# Editing a helical minibinder against an Hpt domain

The starting design was a 64-residue minibinder that laid two helices against a largely helical face of its target, an Hpt domain-containing protein from Alphaproteobacteria.

Target sequence: MVAEFSNPHIPTGDAPLFDLNHLQRYTGEDADLQKELLSLMIEQAERCLGLMMIAQERSDWRTAVHTLKGAARGVGAFALGDLCDQAEELPDIAWPGARVKIKYGIAATREAFGDLAG

Starting binder: ITDKELAAIYDEAMFLFNAADEQLRLIAAEGGTEKRKRGFEQVYRLSFARIPEALREFDRRARQ

Computed backbone of the complex, before any changes:
């Protein structure tokens, strides 16, 4: 049976900026640990955005976007993860627009993180 | 669940596993509280458990 793997991310209606229930599976209610993991995700996201800014080959773009997607999904930042999923296979003519969308997605995620941390 | 969705579960677990592994290495090298160490050990253990589950499911699908 693979039911517990079916639809682990897909929310009914909306992709949330954060799904804290996802993160709690790994951290319980340890708020300090949650804050550390979220901070580590943001650091990775910023590194990946930097790689997207200088990418020349589709493989470099795809790798950076895929890495960012995994980090976002790892902590339950599924809205950012969905933006990355949409960007992963884009042709280079679409990269400038995708970089802007992902940059704003990271910022929105950081703002929501501040609320959780607060 | 699709192969893409299963791969996403694997990638999620890999991020948490690598993050915890790195933090545990830094704690060993530079110091840290026992509470912080135990927290990252928990993340490490739980994320590691999910990786074999995903790989076993990929293997089951490969037999079909």
């Amino acid at each position: 049976m693979v039911a517990e793997f079916s639809n682990p991310h897909i929310p009914t209606g909306d992709a949330p900026l954060f799904d804290l229930n996802h993160l709690q599976r790994y951290t319980g209610e340890d708020a300090d640990l949650q804050k550390e993991l979220l901070s580590l995700m943001i650091e990775q996201a910023e590194r990946c955005l930097g790689l997207m800014m200088i990418a020349q080959e589709r493989s470099d773009w795809r790798t950076a976007v895929h890495t960012l997607k995994g980090a976002a999904r790892g902590v339950g930042a599924f809205a950012l993860g969905d933006l990355c999923d949409q960007a992963e296979e884009l042709p280079d003519i679409a990269w400038p627009g995708a970089r802007v969308k992902i940059k704003y997605g990271i910022a929105a995620t950081r703002e929501a993180f501040g609320d959780l941390a607060g | 669940i699709t192969d893409k969705e299963l791969a996403a579960i694997y990638d999620e677990a890999m991020f948490l596993f690598n993050a915890a592994d790195e933090q545990l290495r830094l704690i060993a090298a530079e110091g840290g509280t026992e509470k912080r160490k135990r927290g990252f050990e928990q993340v490490y253990r739980l994320s590691f458990a999910r990786i074999p589950e995903a790989l076993r499911e990929f293997d089951r699908r490969a037999r079909q």

On the binder's first helix, F15 and L16 met a mostly nonpolar surface including target L37, M41, A71 and G74. Nearby, K4 and E12 formed salt bridges with target D85 and R73, and D11 hydrogen-bonded to target H66. On the second helix, F40, V43 and L46 covered target Y26, L33 and L37, while K35 and R36 paired with the acidic target residues D30, D32 and E36.

All structures and outcomes here were computed, and none was confirmed by experiment. Each design was made from the running best, and residues belong to the binder unless marked as the target's.

## Design 1: A8Q

The A8Q variant was predicted to be an improved binder. Alanine on the first helix had only rested against target R73, whereas glutamine also hydrogen-bonded to it. That bond plausibly outweighed the loss of packing between D11 and target H66. The edit was carried forward.

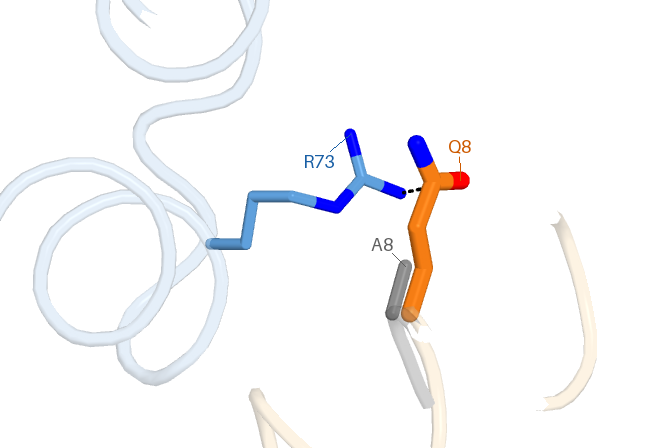
A8Q is shown beside target R73, with the old side chain gray, the new one orange and the target blue. The close-ups each come from a single predicted structure, whose polar contacts are dashed; the text goes by what most predictions agree on, which may be fewer bonds.

## Design 2: D11H + L46F

With D11H + L46F, affinity was expected to decrease. Histidine lay against target H66 without the hydrogen bond aspartate had made, while phenylalanine, like leucine, touched target Y26. Either the missing bond or the bulkier ring could have been responsible, and neither edit was kept.

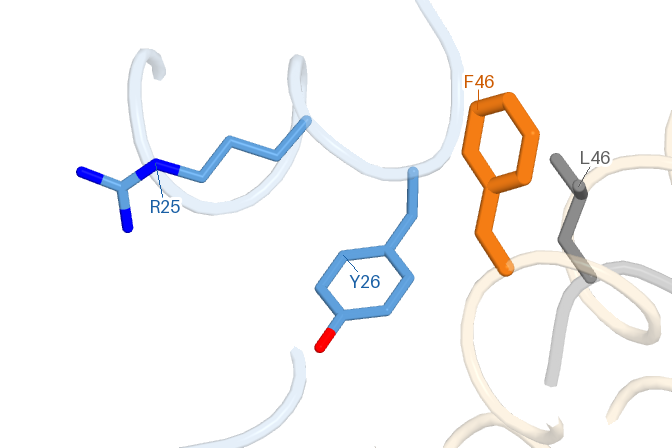
L46F is shown with target R25 and Y26.

## Design 3: A54L

A54L was modelled as favorable for binding. Alanine on the second helix had no lasting target contact, but leucine reached target F5, and I9 settled against target P8. Covering these nonpolar residues probably made up for losing the hydrogen bond from Q8 to target R73. The running best became A8Q + A54L.

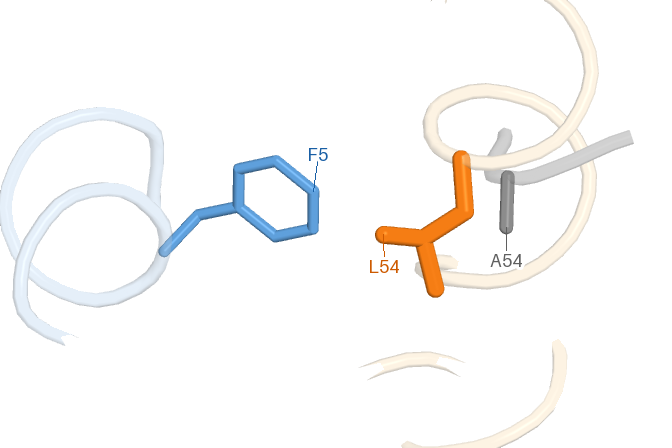
A54L is shown beside target F5.

## Design 4: Q42R

Predicted affinity after Q42R stood below that of the running best. Arginine preserved this second-helix position's hydrogen bond to the backbone of target Y26 and added packing against target Y26 and T27. Contacts shifted both ways elsewhere, with I9, F15 and F40 each losing one, so the cause was unclear. The edit was dropped.

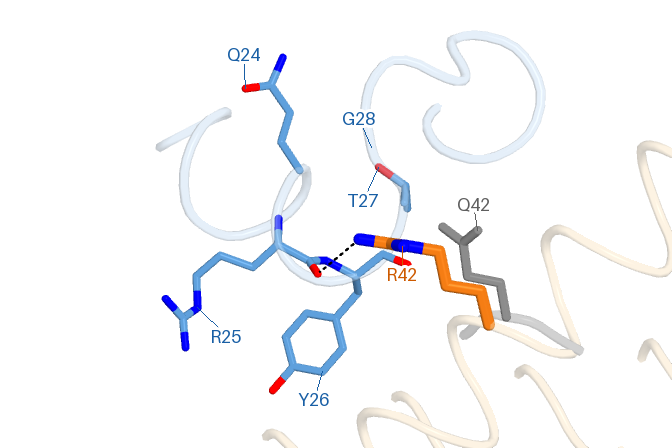
Q42R is shown with target Q24 through G28.

## Design 5: Q42R + D59E

For Q42R + D59E, the computed change in binding was a decrease. Arginine again bonded to the backbone of target Y26 and touched target T27, while position 59 had no steady partner before or after. I9 and L54 let go of target P8 and F5, which may explain the decline. The pair was discarded.

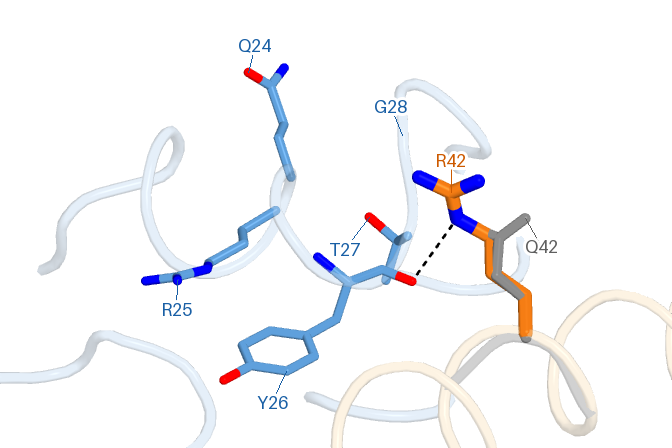
Q42R is shown near target Y26, T27 and their neighbors.

## Design 6: R36Y

R36Y was predicted to be strongly detrimental to binding and was rejected. Tyrosine still leaned on target E36 but, being uncharged, could not replace arginine's salt bridge. K35 also lost its bridge to target D30, suggesting that this acidic patch needs positive charge opposite it.

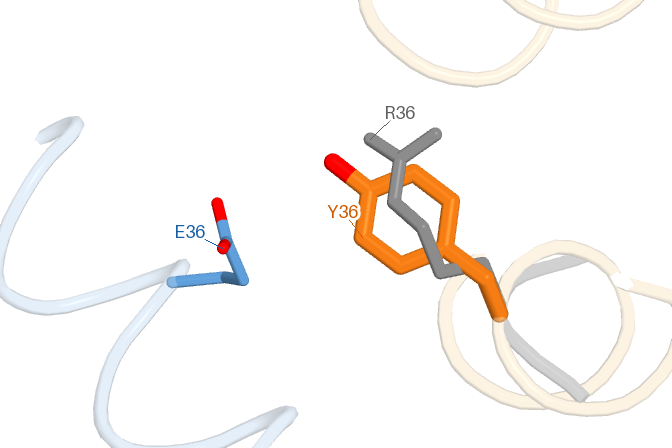
R36Y is shown beside target E36.

## Design 7: F15L

The F15L variant was modelled as a severely impaired binder and was not kept. Phenylalanine had covered target M41, G70, A71, G74 and V75. Glycine and alanine leave room on a helix surface, which a broad ring may fill better than leucine. The variant could not be placed reliably on the target, so its contacts were unknown.

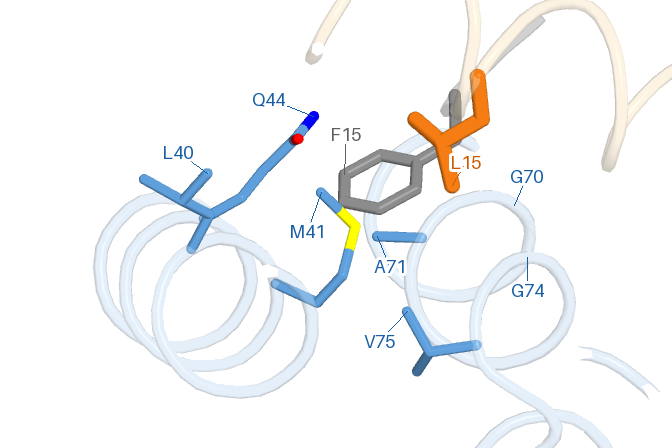
F15L is shown among target residues including M41, G70, A71, G74 and V75.

## Design 8: E30R

With E30R, affinity was expected to stay put. Neither side chain at this first-helix position held a target contact, which probably explains why reversing the charge mattered little, although F40 and L54 lost touch with target L40 and F5. The running best was unchanged.

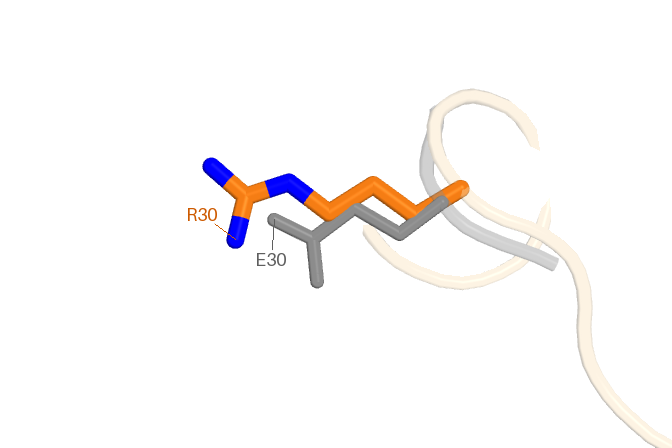
E30R is shown with no target residue close enough to draw.

## Design 9: Q42R + P52M

Q42R + P52M was computed to be favorable for binding. Arginine kept the backbone hydrogen bond and lay against target Y26 and T27, while R50 lost its hydrogen bond to target Y26. Position 52 had no steady target contact either way, so the contacts did not explain the gain. Proline disrupts helical hydrogen bonding, however, and replacing it may have steadied the second helix. Both edits joined the running best.

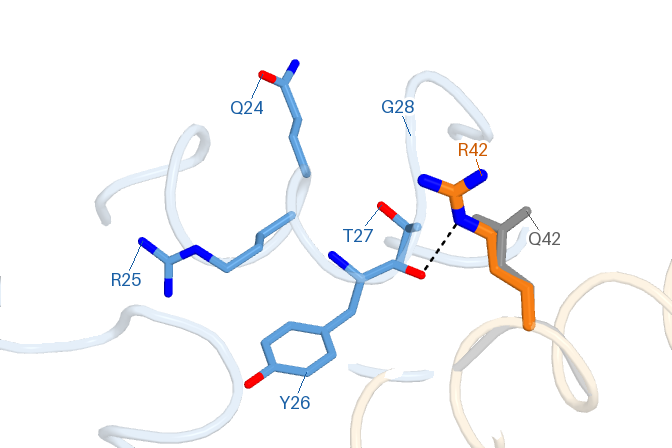
Q42R is shown alongside target Q24 through G28.

## Design 10: D59E

Predicted affinity after D59E stood level with that of the running best. The edit lengthened an acidic side chain late in the second helix without engaging the target, and it was not adopted. Its neutrality here pointed to Q42R as the likelier cause of the decline in design 5.

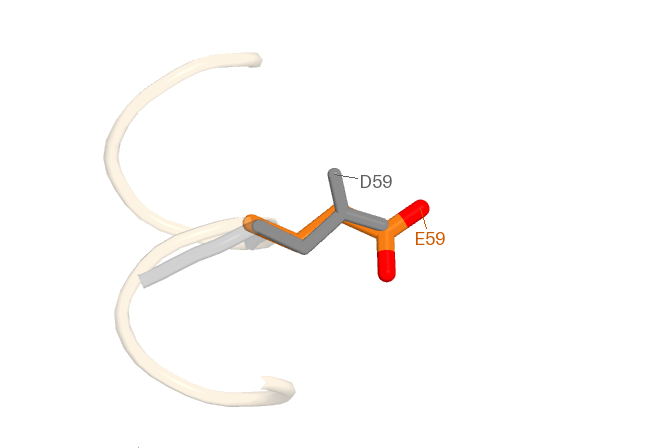
D59E is shown with no target residue nearby.

## Design 11: T33S

For T33S, the computed change in binding was negligible. Neither threonine nor serine in the loop between the helices held on to the target. A new contact between R50 and target F5 brought no evident benefit, and threonine stayed.

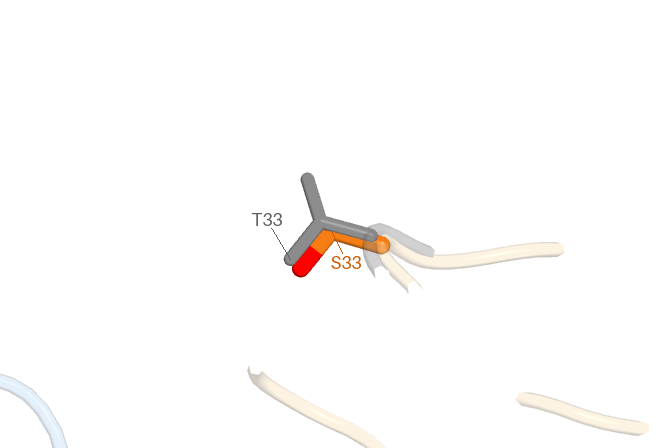
T33S is shown with no target residue in drawing range.

## Design 12: Q23M

Q23M was predicted to be neutral for binding and was not taken up. Methionine on the first helix rested on target L40 as glutamine had, suggesting that a flexible chain of similar length sufficed. K35 lost its salt bridge to target D32 at little apparent cost.

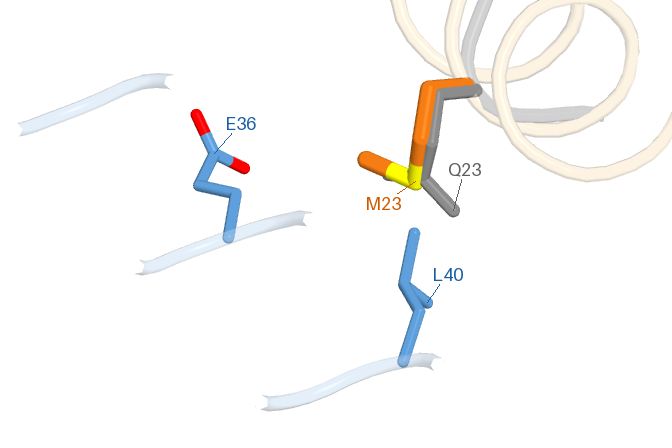
Q23M is shown with target E36 and L40.

## Design 13: Q23F

The Q23F variant was predicted to be a much poorer binder and was rejected. Modelling gave no trustworthy arrangement of the complex, so there were no new contacts to inspect. Since glutamine and methionine both fitted against target L40, the rigid ring may have been too bulky.

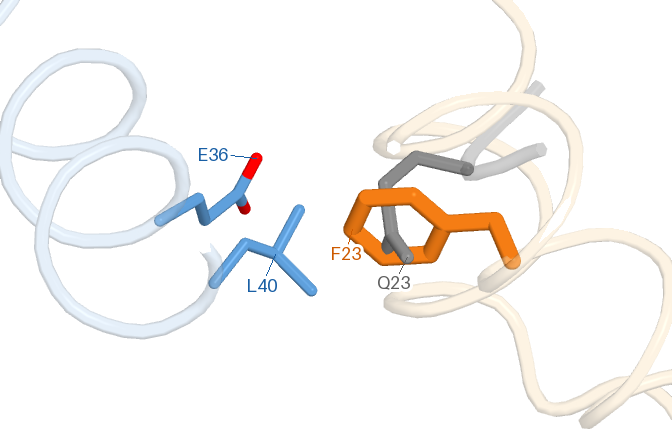
Q23F is shown with target E36 and L40.

## Design 14: D11Y + E12Q

With D11Y + E12Q, affinity was expected to fall sharply. Tyrosine touched target H66 without aspartate's hydrogen bond. Glutamine stayed against target R73 but gave up glutamate's salt bridge and its contact with target G74. Removing these neighboring negative charges probably weakened the first helix's hold, though the edits' shares could not be separated. Neither was kept.

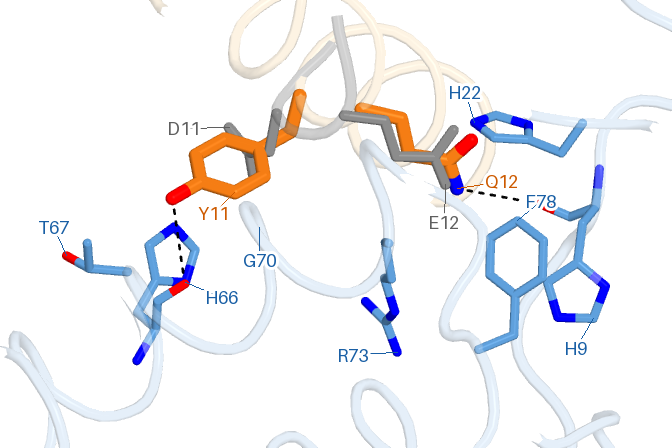
D11Y + E12Q is shown among target residues including H66, G70 and R73.

## Design 15: R42Q

R42Q was modelled as neutral for binding. Restoring glutamine kept the hydrogen bond to the backbone of target Y26 and removed the packing against target Y26 and T27. This variant carried P52M without arginine at position 42, so it pointed to P52M as the source of the gain in design 9. The running best retained R42.

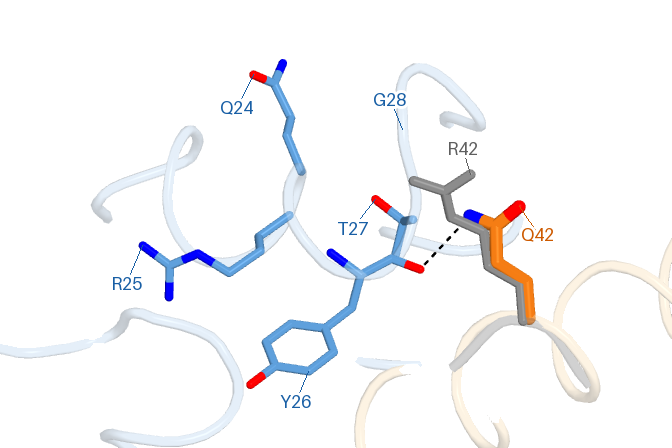
R42Q is shown with target Q24 through G28.

## Design 16: E30K + R42Q

Computed affinity after E30K + R42Q stood level with that of the running best. Lysine, like glutamate, found no steady target partner, and glutamine again kept only the backbone bond to target Y26. This agreed with designs 8 and 15, and the pair was not adopted.

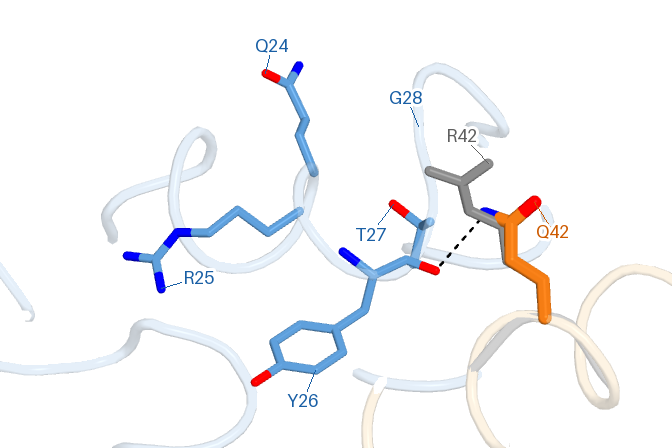
R42Q is shown near target Y26, T27 and their neighbors.

## Design 17: E12L

For E12L, the predicted change in binding was a large decrease. Leucine touched target H22 and R73 but could not form glutamate's salt bridge. K4 also lost its bridge to target D85, and I1 and L6 left target P8 and F5. The charge pair with target R73 may therefore have helped position the first helix, consistent with design 14. Glutamate stayed.

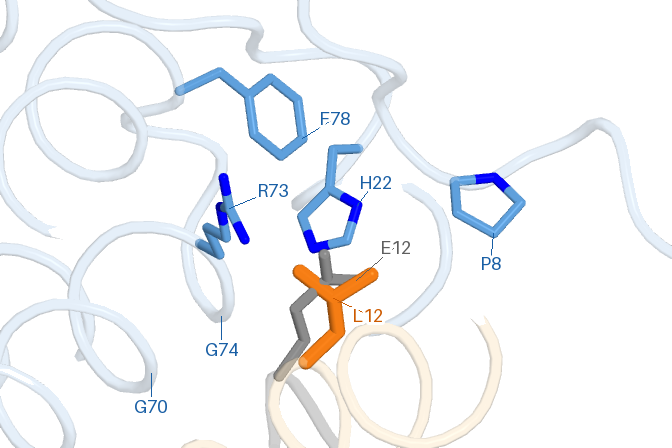
E12L is shown among target residues including H22, R73 and G74.

## Design 18: L46M

L46M was expected to be neutral for binding and was not kept. Methionine took over leucine's contact with target Y26, while I9 lost touch with target P8. Either nonpolar chain apparently covered the tyrosine ring adequately.

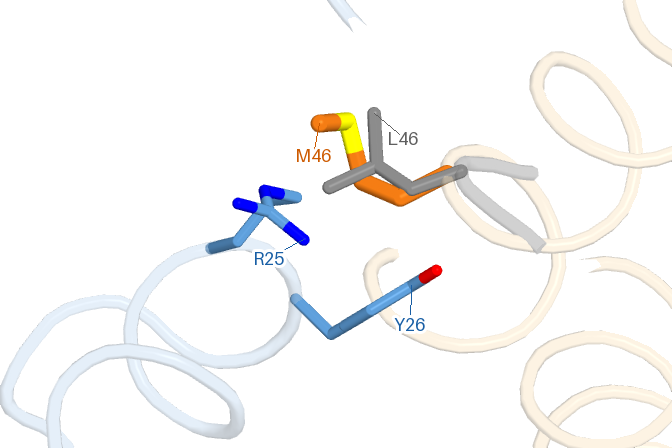
L46M is shown with target R25 and Y26.

## The final design and what the target wants

The overall best was design 9, carrying A8Q + Q42R + P52M + A54L, with predicted binding far better than at the start.

Final binder: ITDKELAQIYDEAMFLFNAADEQLRLIAAEGGTEKRKRGFERVYRLSFARIMELLREFDRRARQ

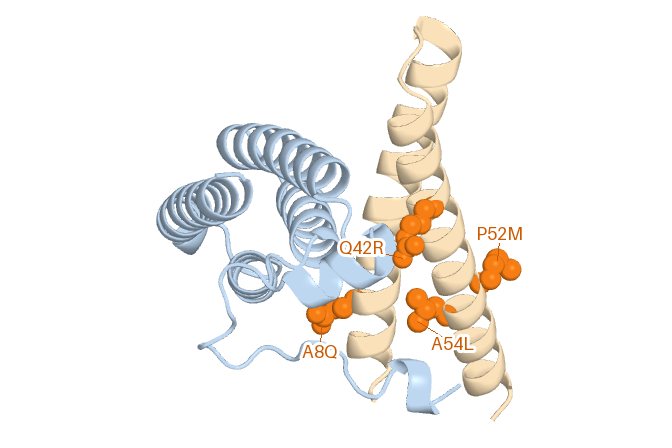
The final complex is shown with the target pale blue, the binder pale orange and the side chains that differ from the start as orange spheres.

The predictions favored an aromatic ring at position 15 over target G70 and A71, a negative charge at 12 against target R73, and a positive charge at 36 against target E36. They also favored glutamine at 8, although its hydrogen bond did not persist, and leucine at 54 to reach target F5. Methionine was preferred to proline at 52, possibly for the sake of the helix.

The predictions tolerated leucine or methionine at 46, glutamine or methionine at 23, and the edits tried at 30, 33 and 59 away from the interface. Arginine matched glutamine at 42 only once M52 was present. They argued against shrinking F15, removing the charge of E12 or R36, and placing a bulky ring at 23. Keeping D11 opposite target H66 also looked prudent, though it was only ever replaced alongside another edit.